Researcher: The target is a DUF1064 domain-containing protein from Rhizobium, possibly just one domain of it.
Target: MSKPKRSKFRNEPVVIDGIRFDSKKEGNRWLELKALERAGEISHLVRQPKFYLFGSKGPVLMKSARYPNGRRATWRGDFAYFCSRRNKRICEDVKGMRTDMYLLKKASVLACYPGLEIVEI
The baseline is a 65-residue minibinder, and each candidate alters the best design so far.
Starting binder: MLTMKEIVAIAKEVFEEAGHGDLVEDAEYDVENDETGSAVAAILELRNTDPPAWKKLLEKAFSKQ

Structure prediction before any mutation:
């Protein structure tokens, strides 16, 4: 008797607080973070923060056929907030797949934003 | 989509042009030993050493996606 294959082509989005999330895990984390914010443990909670990559001589630009002069390279997490006890800005990424380019972008963001911590869940 | 080996090859090219390709050797060693996290950290340190070359490396890598 064979087990059914896991389908990686199905999305199981959920709606929580009127917000669509890509997974139940992401939605549940949002609720946890909102409770922490209400309790005063974190502040400035935001969804889908975007971080721009830059060096001392300006922004990192990605060129493509659509953007021949380049567009600003970015990295986006799932949540960001300030953690009072740690005195630290934290970005959370509820993610399953990590390519080598993802790793390079993440490391580059950390270099661009001293004091930022990225937590993968 | 670029692999870490390809990314490090771009880094070597850029930093040799800048006159200090030897600074990429740690990343090259890490990639050859499948130490992807260490290779990324070594590339990150290049930002502190030669910021313009590091920016050029990222622009080349990200433009080839």
């Amino acid at each position: 008797m064979s087990k059914p294959k896991r389908s990686k082509f199905r999305n199981e989005p959920v709606v929580i607080d009127g917000i669509r999330f890509d997974s139940k895990k992401e939605g549940n984390r949002w609720l946890e973070l909102k409770a922490l914010e209400r309790a005063g443990e974190i502040s400035h909670l935001v969804r889908q923060p975007k971080f721009y990559l830059f060096g001392s001589k300006g922004p990192v630009l990605m060129k493509s056929a659509r953007y021949p002069n380049g567009r600003r390279a970015t990295w986006r997490g799932d949540f960001a907030y300030f953690c009072s006890r740690r005195n630290k800005r934290i970005c959370e990424d509820v993610k399953g797949m990590r390519t080598d380019m993802y790793l390079l972008k993440k490391a580059s963001v950390l270099a661009c934003y001293p004091g930022l911590e990225i937590v993968e869940i | 989509m670029l692999t870490m080996k390809e990314i490090v090859a771009i880094a070597k090219e850029v930093f040799e042009e800048a006159g200090h390709g030897d600074l990429v050797e740690d990343a090259e060693y890490d990639v050859e030993n499948d130490e992807t996290g260490s290779a990324v950290a070594a590339i990150l340190e290049l930002r502190n050493t030669d910021p313009p070359a590091w920016k050029k490396l990222l622009e080349k890598a990200f433009s080839k996606q």
What does the site look like?

Modeller: It pairs a helical stretch of the target, D100 to C112, with a nearby loop, L53 to K63. Greasy residues such as V60, M62, M101, L103 and L104 sit beside small ones such as A107 and S108, with charges at D100, K63 and K105. The binder meets it mostly with helices 1, 3 and 4. Nothing here is measured at the bench: the structures are computed, and each effect is called from a structure prediction model's own confidence in the interface.

Researcher: Take S to D at position 63. Which is predicted to bind more tightly, this candidate or the baseline?

Modeller: Binder S63 lies near the end of helix 4. Its side chain hydrogen-bonds to the backbone of target K63 and rests against that residue. The baseline is the predicted tighter binder, by a clear margin, and it stays. The model can't place D63 confidently, so its new contacts are unknown. Opposite charges might have suggested a gain beside K63; perhaps the larger, charged side chain doesn't suit a spot that holds a small neutral one.

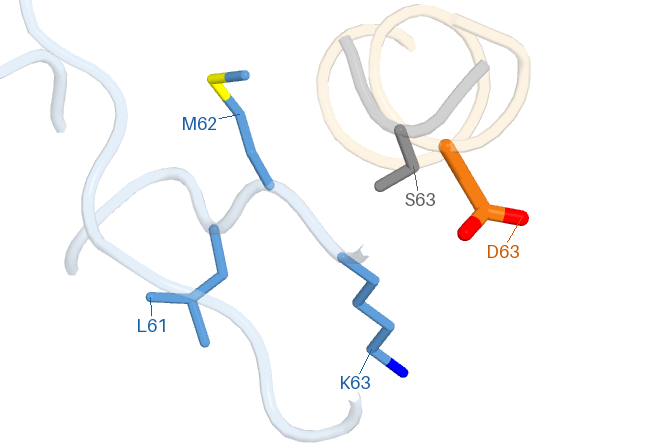
S63D laid onto the baseline's pose, with the old side chain in gray, the new one in orange and target residues L61, M62 and K63 in blue. The close-ups each come from a single predicted structure, whose polar contacts are dashed; the discussion ignores those that don't recur across predictions.

Researcher: Suppose M to R at position 1 and L to S at position 58 are swapped in together. Is that a predicted upgrade?

Modeller: Binder M1, in the opening loop, packs against target M101. Binder L58, on helix 4, packs against V60 and L104. The pair is a predicted downgrade, and a large one, so the baseline is kept. Neither new residue gets a reliable position. S58 is too small and polar to replace leucine's greasy contact, and R1 puts a charge near a methionine. Either could be responsible; the pair doesn't separate them.

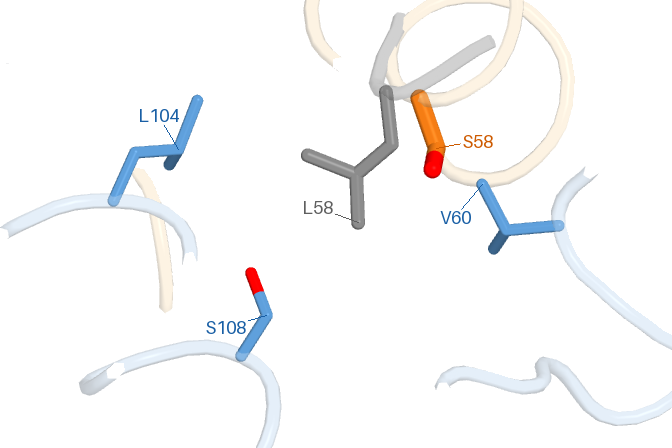
The L58S replacement laid onto the baseline's pose, near target residues V60, L104 and S108.

Researcher: Next, E to Y at position 59. Does predicted binding drop?

Modeller: Binder E59, on helix 4, packs against target V60, and its side chain hydrogen-bonds to the backbone of L61. Yes, predicted binding drops steeply, and the baseline stands. The model is unsure where Y59 goes. Tyrosine is bulkier and lacks glutamate's acidic group, so the original hydrogen bond is probably not reproduced.

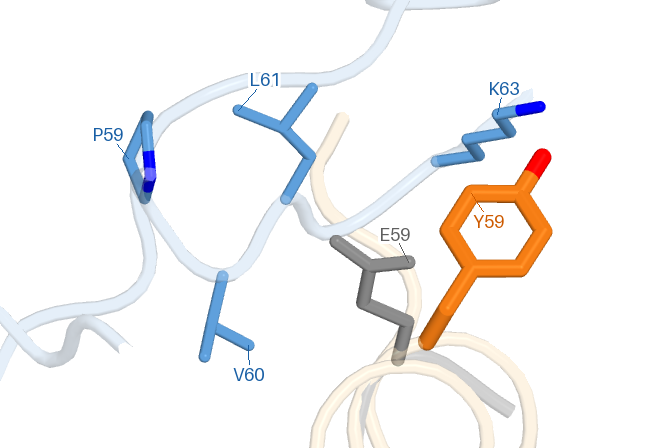
E59Y laid onto the baseline's pose, beside target residues P59, V60, L61 and K63.

Researcher: Now W to H at position 54. Set against the baseline, which has the stronger predicted binding?

Modeller: Binder W54, at the start of helix 4, packs its large aromatic ring against target S108. The candidate is predicted to bind better, so H54 joins the baseline. H54 itself makes no lasting contact with the target, while neighbouring binder K55 now packs against G55 rather than G58. A big greasy ring on a small polar serine may have been worth little, but these contacts don't really account for the gain.

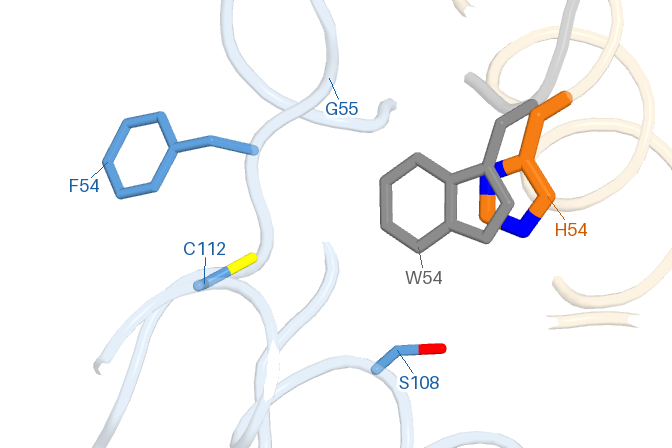
W54H, with target residues F54, G55, S108 and C112.

Researcher: L to R at position 44 comes with Q to N at position 65. Would the two together be an improvement, as predicted?

Modeller: Binder L44, on helix 3, packs against target A107 and A111. Binder Q65, at the tail end, only grazes M62. The prediction is a severe downgrade, and the baseline is unchanged. Neither R44 nor N65 is placed with confidence. A long charged side chain is a poor match for two alanines, which makes R44 a plausible culprit, but N65 was not tested apart from it.

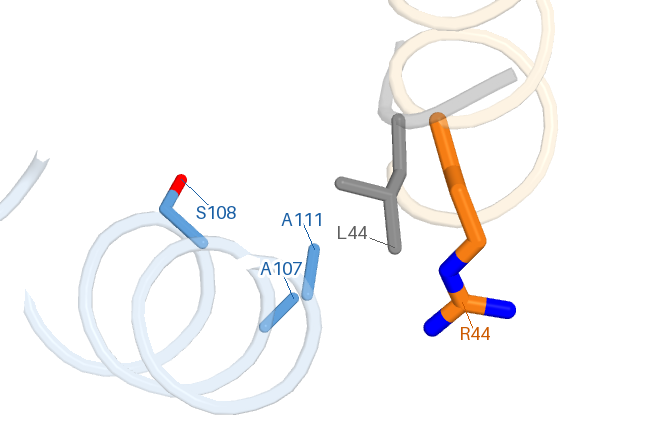
The L44R replacement laid onto the baseline's pose, near target residues A107, S108 and A111.

Researcher: Consider T to L at position 36. Should predicted binding fall?

Modeller: Binder T36, on helix 3, has only light contact with target D100 and L103. It does fall, by a wide margin, and T36 remains. There is no trustworthy placement for L36. Leucine could in principle have suited L103, but it is bulkier than threonine and gives up its polar group near D100, which may be why it fails.

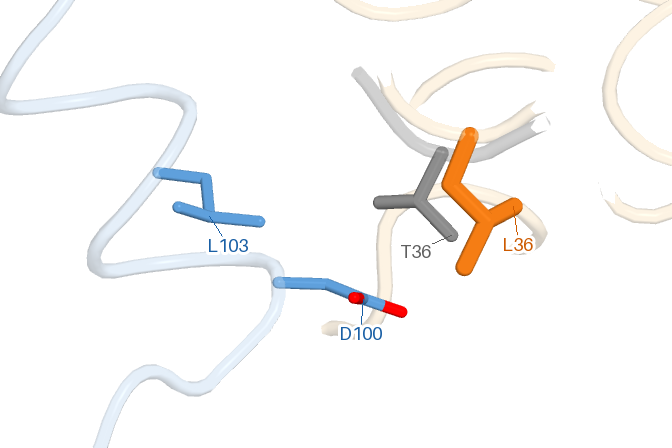
T36L laid onto the baseline's pose, with target residues D100 and L103.

Researcher: What about F to S at position 62? Which is the predicted better binder, candidate or baseline?

Modeller: Binder F62, on helix 4, has the broadest contact of any residue in the design, packing against target L53, V60, M62, M101, L104 and K105. The baseline is predicted to be far better, so F62 is kept. S62 can't be positioned reliably. Serine is small and polar, so most of that greasy contact is probably lost.

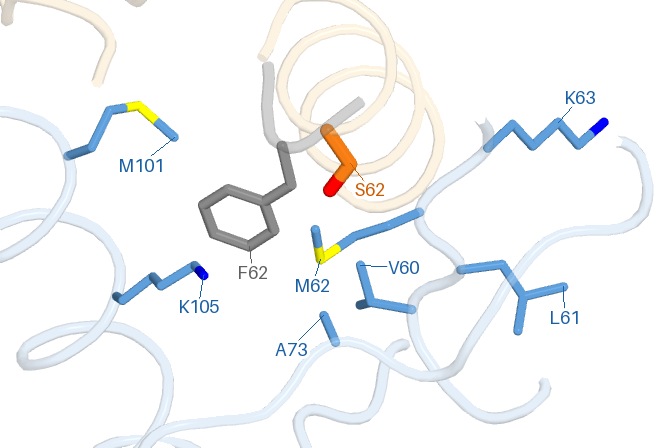
F62S laid onto the baseline's pose, among target residues V60, L61, M62, K63, A73, M101 and K105.

Researcher: Say I becomes Y at position 7. Is it a predicted step up?

Modeller: Binder I7, on helix 1, packs against target D100, M101 and L104. It is a predicted step down, and a big one; the baseline holds. The model settles on no dependable arrangement for Y7. Tyrosine is larger and carries a polar hydroxyl, so it may not fit the space that isoleucine fills.

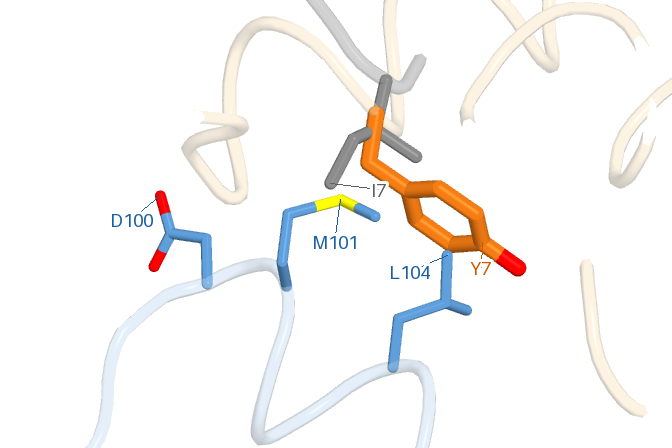
I7Y laid onto the baseline's pose, with target residues D100, M101 and L104.

Researcher: Here M to D at position 4 is paired with A to L at position 61. Does the predicted binding suffer?

Modeller: Binder M4, on helix 1, packs against target D100 and also hydrogen-bonds to it through its own backbone. Binder A61, on helix 4, makes slight contact with M101. Predicted binding suffers badly, and neither replacement is carried forward. Both new side chains are left without a confident position. D4 would bring a negative charge up to D100, so repulsion is likely, though the bulkier L61 could also contribute.

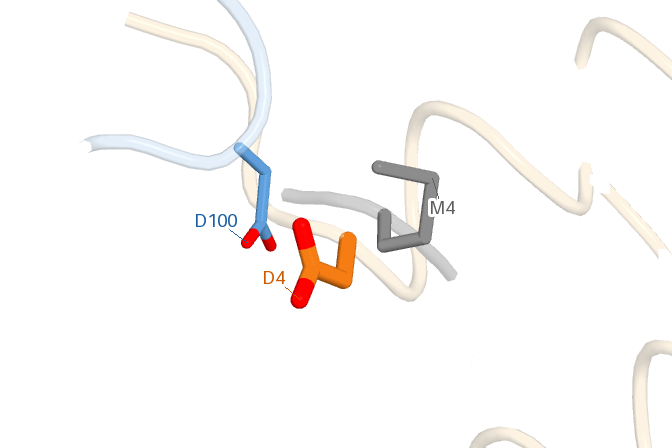
The M4D replacement laid onto the baseline's pose, beside target residue D100.

Researcher: Then M to T at position 4 alone. Which comes out ahead in the prediction?

Modeller: The residue being replaced is again M4, with its packing and backbone hydrogen bond at D100. The baseline comes out far ahead and keeps M4. T4's position is unresolved. Since any residue has a backbone, the side chain seems to matter here: threonine is shorter and more polar than methionine, and probably packs less well.

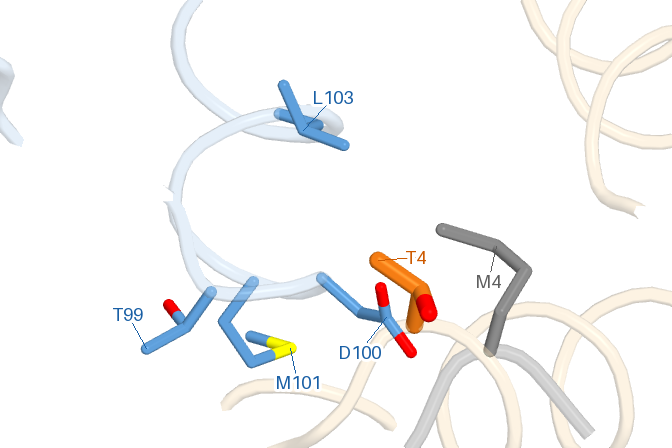
M4T laid onto the baseline's pose, with target residues T99, D100, M101 and L103.

Researcher: How about Q to F at position 65: a predicted gain if swapped in?

Modeller: Binder Q65, in the closing loop, makes only slight contact with target M62. No, it is a marked predicted loss, and Q65 stays. The model gives F65 no firm location. An aromatic ring near a methionine would look reasonable on paper, and the contacts don't explain why it does so poorly.

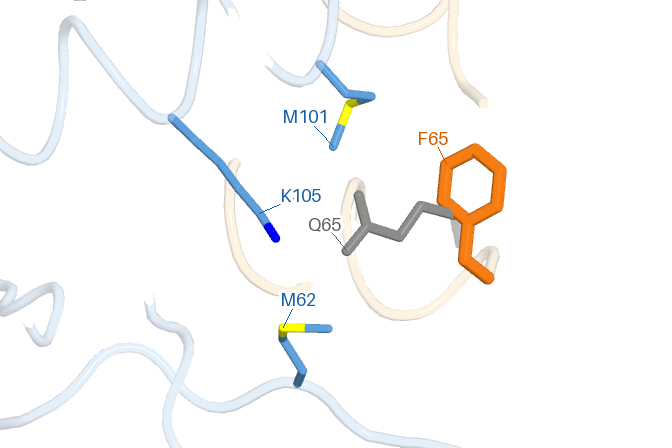
Q65F laid onto the baseline's pose, near target residues M62, M101 and K105.

Researcher: Back to position 62, with F to Y. Is predicted binding weakened?

Modeller: F62 is the residue with the wide contact across L53, V60, M62, M101, L104 and K105 of the target. Yes, it is weakened greatly, and the baseline keeps phenylalanine. Y62 isn't confidently placed. Tyrosine keeps the ring and adds a hydroxyl, so a polar group in mostly greasy surroundings is the likely problem.

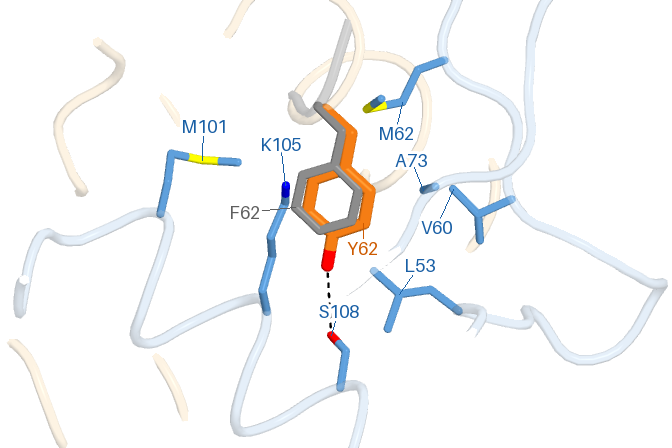
F62Y, with target residues L53, V60, M62, A73, M101, K105 and S108.

Researcher: And S to K at position 63? Does the candidate or the baseline have the tighter predicted binding?

Modeller: S63 still has its side-chain hydrogen bond to the backbone of target K63. The baseline is tighter by a large predicted margin, so S63 remains. K63 of the binder has no reliable placement. It would set one positive charge near another, and it is much bulkier than serine. Aspartate, with the opposite charge, also lost here, though less heavily, so size may matter as well as charge.

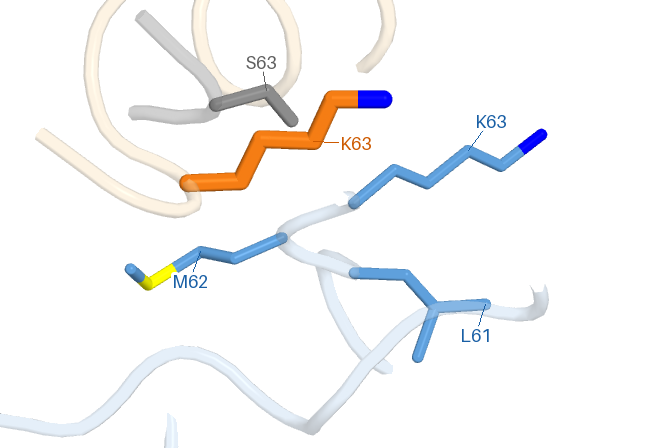
S63K laid onto the baseline's pose, near target residues L61, M62 and K63.

Researcher: Next, N to K at position 48 together with D to Y at position 50. Would they be a predicted upgrade?

Modeller: Binder N48, at the end of helix 3, and D50, in the loop after it, have no lasting contact with the target. The pair is a predicted upgrade, and both K48 and Y50 enter the baseline. Neither new residue touches the target steadily either. The contacts therefore offer no explanation, and the credit can't be divided between the two.

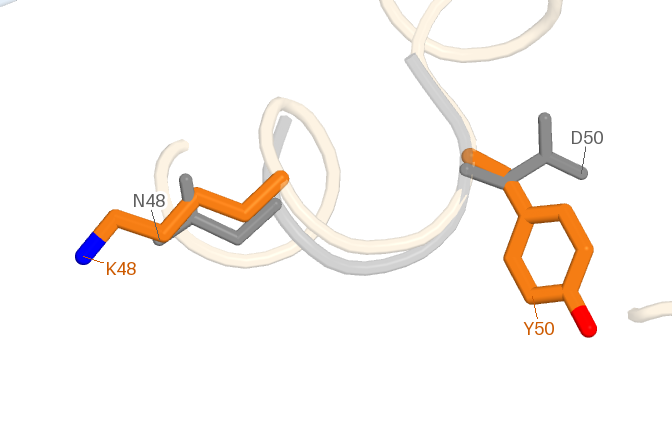
N48K and D50Y, with no target residue close enough to be drawn.

Researcher: With that baseline, T to L at position 36 again. Does predicted binding decline?

Modeller: T36 still touches D100 and L103 only lightly. It declines sharply, as it did before, and T36 is retained. L36 again lacks a confident position. The changes at 48 and 50 don't rescue it, which fits the idea that leucine's bulk or lack of polarity is unwelcome here.

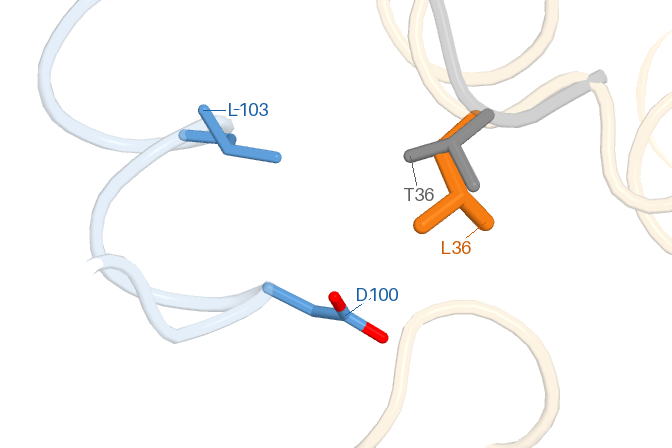
T36L, with target residues D100 and L103.

Researcher: Same position, T to E. Which is predicted to hold the target better?

Modeller: The starting point is the same light contact with D100 and L103. The baseline is predicted to hold it much better, so threonine stays. E36 has no settled pose. Glutamate is bulkier than threonine, as leucine is, and its negative charge would probably be repelled by D100.

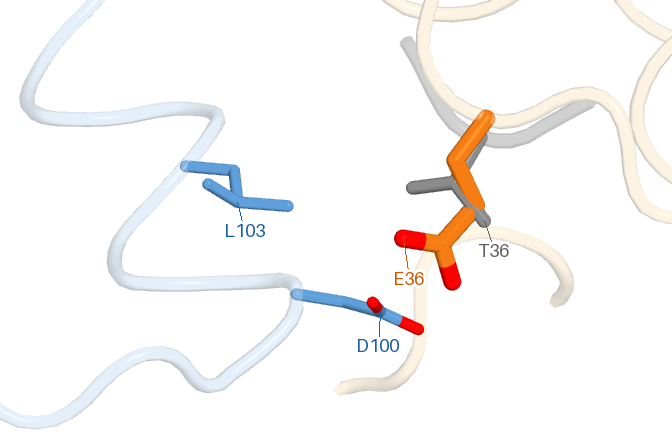
T36E laid onto the baseline's pose, with target residues D100 and L103.

Researcher: Now V to L at position 40. Is that a predicted improvement?

Modeller: Binder V40, on helix 3, lightly touches target L103 and A107. Yes, it is a predicted improvement, and L40 is taken into the baseline. L40 packs against L103 and L104. Leucine is larger than valine and just as greasy, so it likely fills more of the space beside those two leucines.

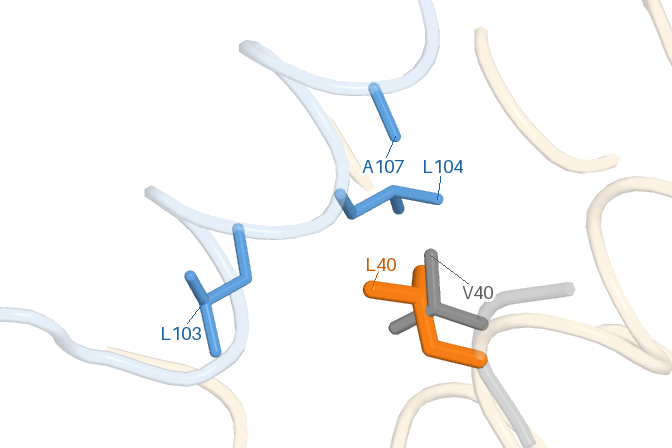
V40L, with target residues L103, L104 and A107.

Researcher: Where does the design end up?

Modeller: The overall best carries V40L, N48K, D50Y and W54H, and is predicted to be far better than the starting binder, with a confidently modelled interface.
Final binder: MLTMKEIVAIAKEVFEEAGHGDLVEDAEYDVENDETGSALAAILELRKTYPPAHKKLLEKAFSKQ

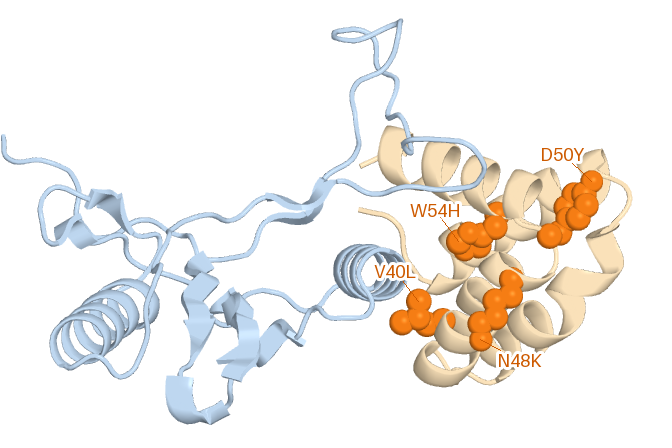
The whole final complex, target in pale blue and binder in pale orange, with the side chains that differ from the start as orange spheres.

Researcher: So what does this target want from a binder?

Modeller: The predictions favor a greasy core facing V60, M101, L103 and L104. F62 is its centre and should stay phenylalanine, since both serine and tyrosine fail badly. I7 is favored over tyrosine, and leucine over valine at 40. L44 and L58 also look valuable, though their replacements were tested only alongside others. M4 suits the spot by D100, where threonine fails alone and aspartate fails in a pair.

Around that core, the predictions favor exact, modest polar contacts: E59 for the backbone of L61, and a small neutral serine at 63, where either charge does worse. Position 36 favors threonine over leucine or glutamate. Avoid bulk there, and avoid negative charge near D100.

Some lessons stay open. Phenylalanine at 65 is disfavored for no visible reason, and the gains from H54 and from K48 with Y50 aren't explained by contacts. Whether any of these designs really binds is still unknown.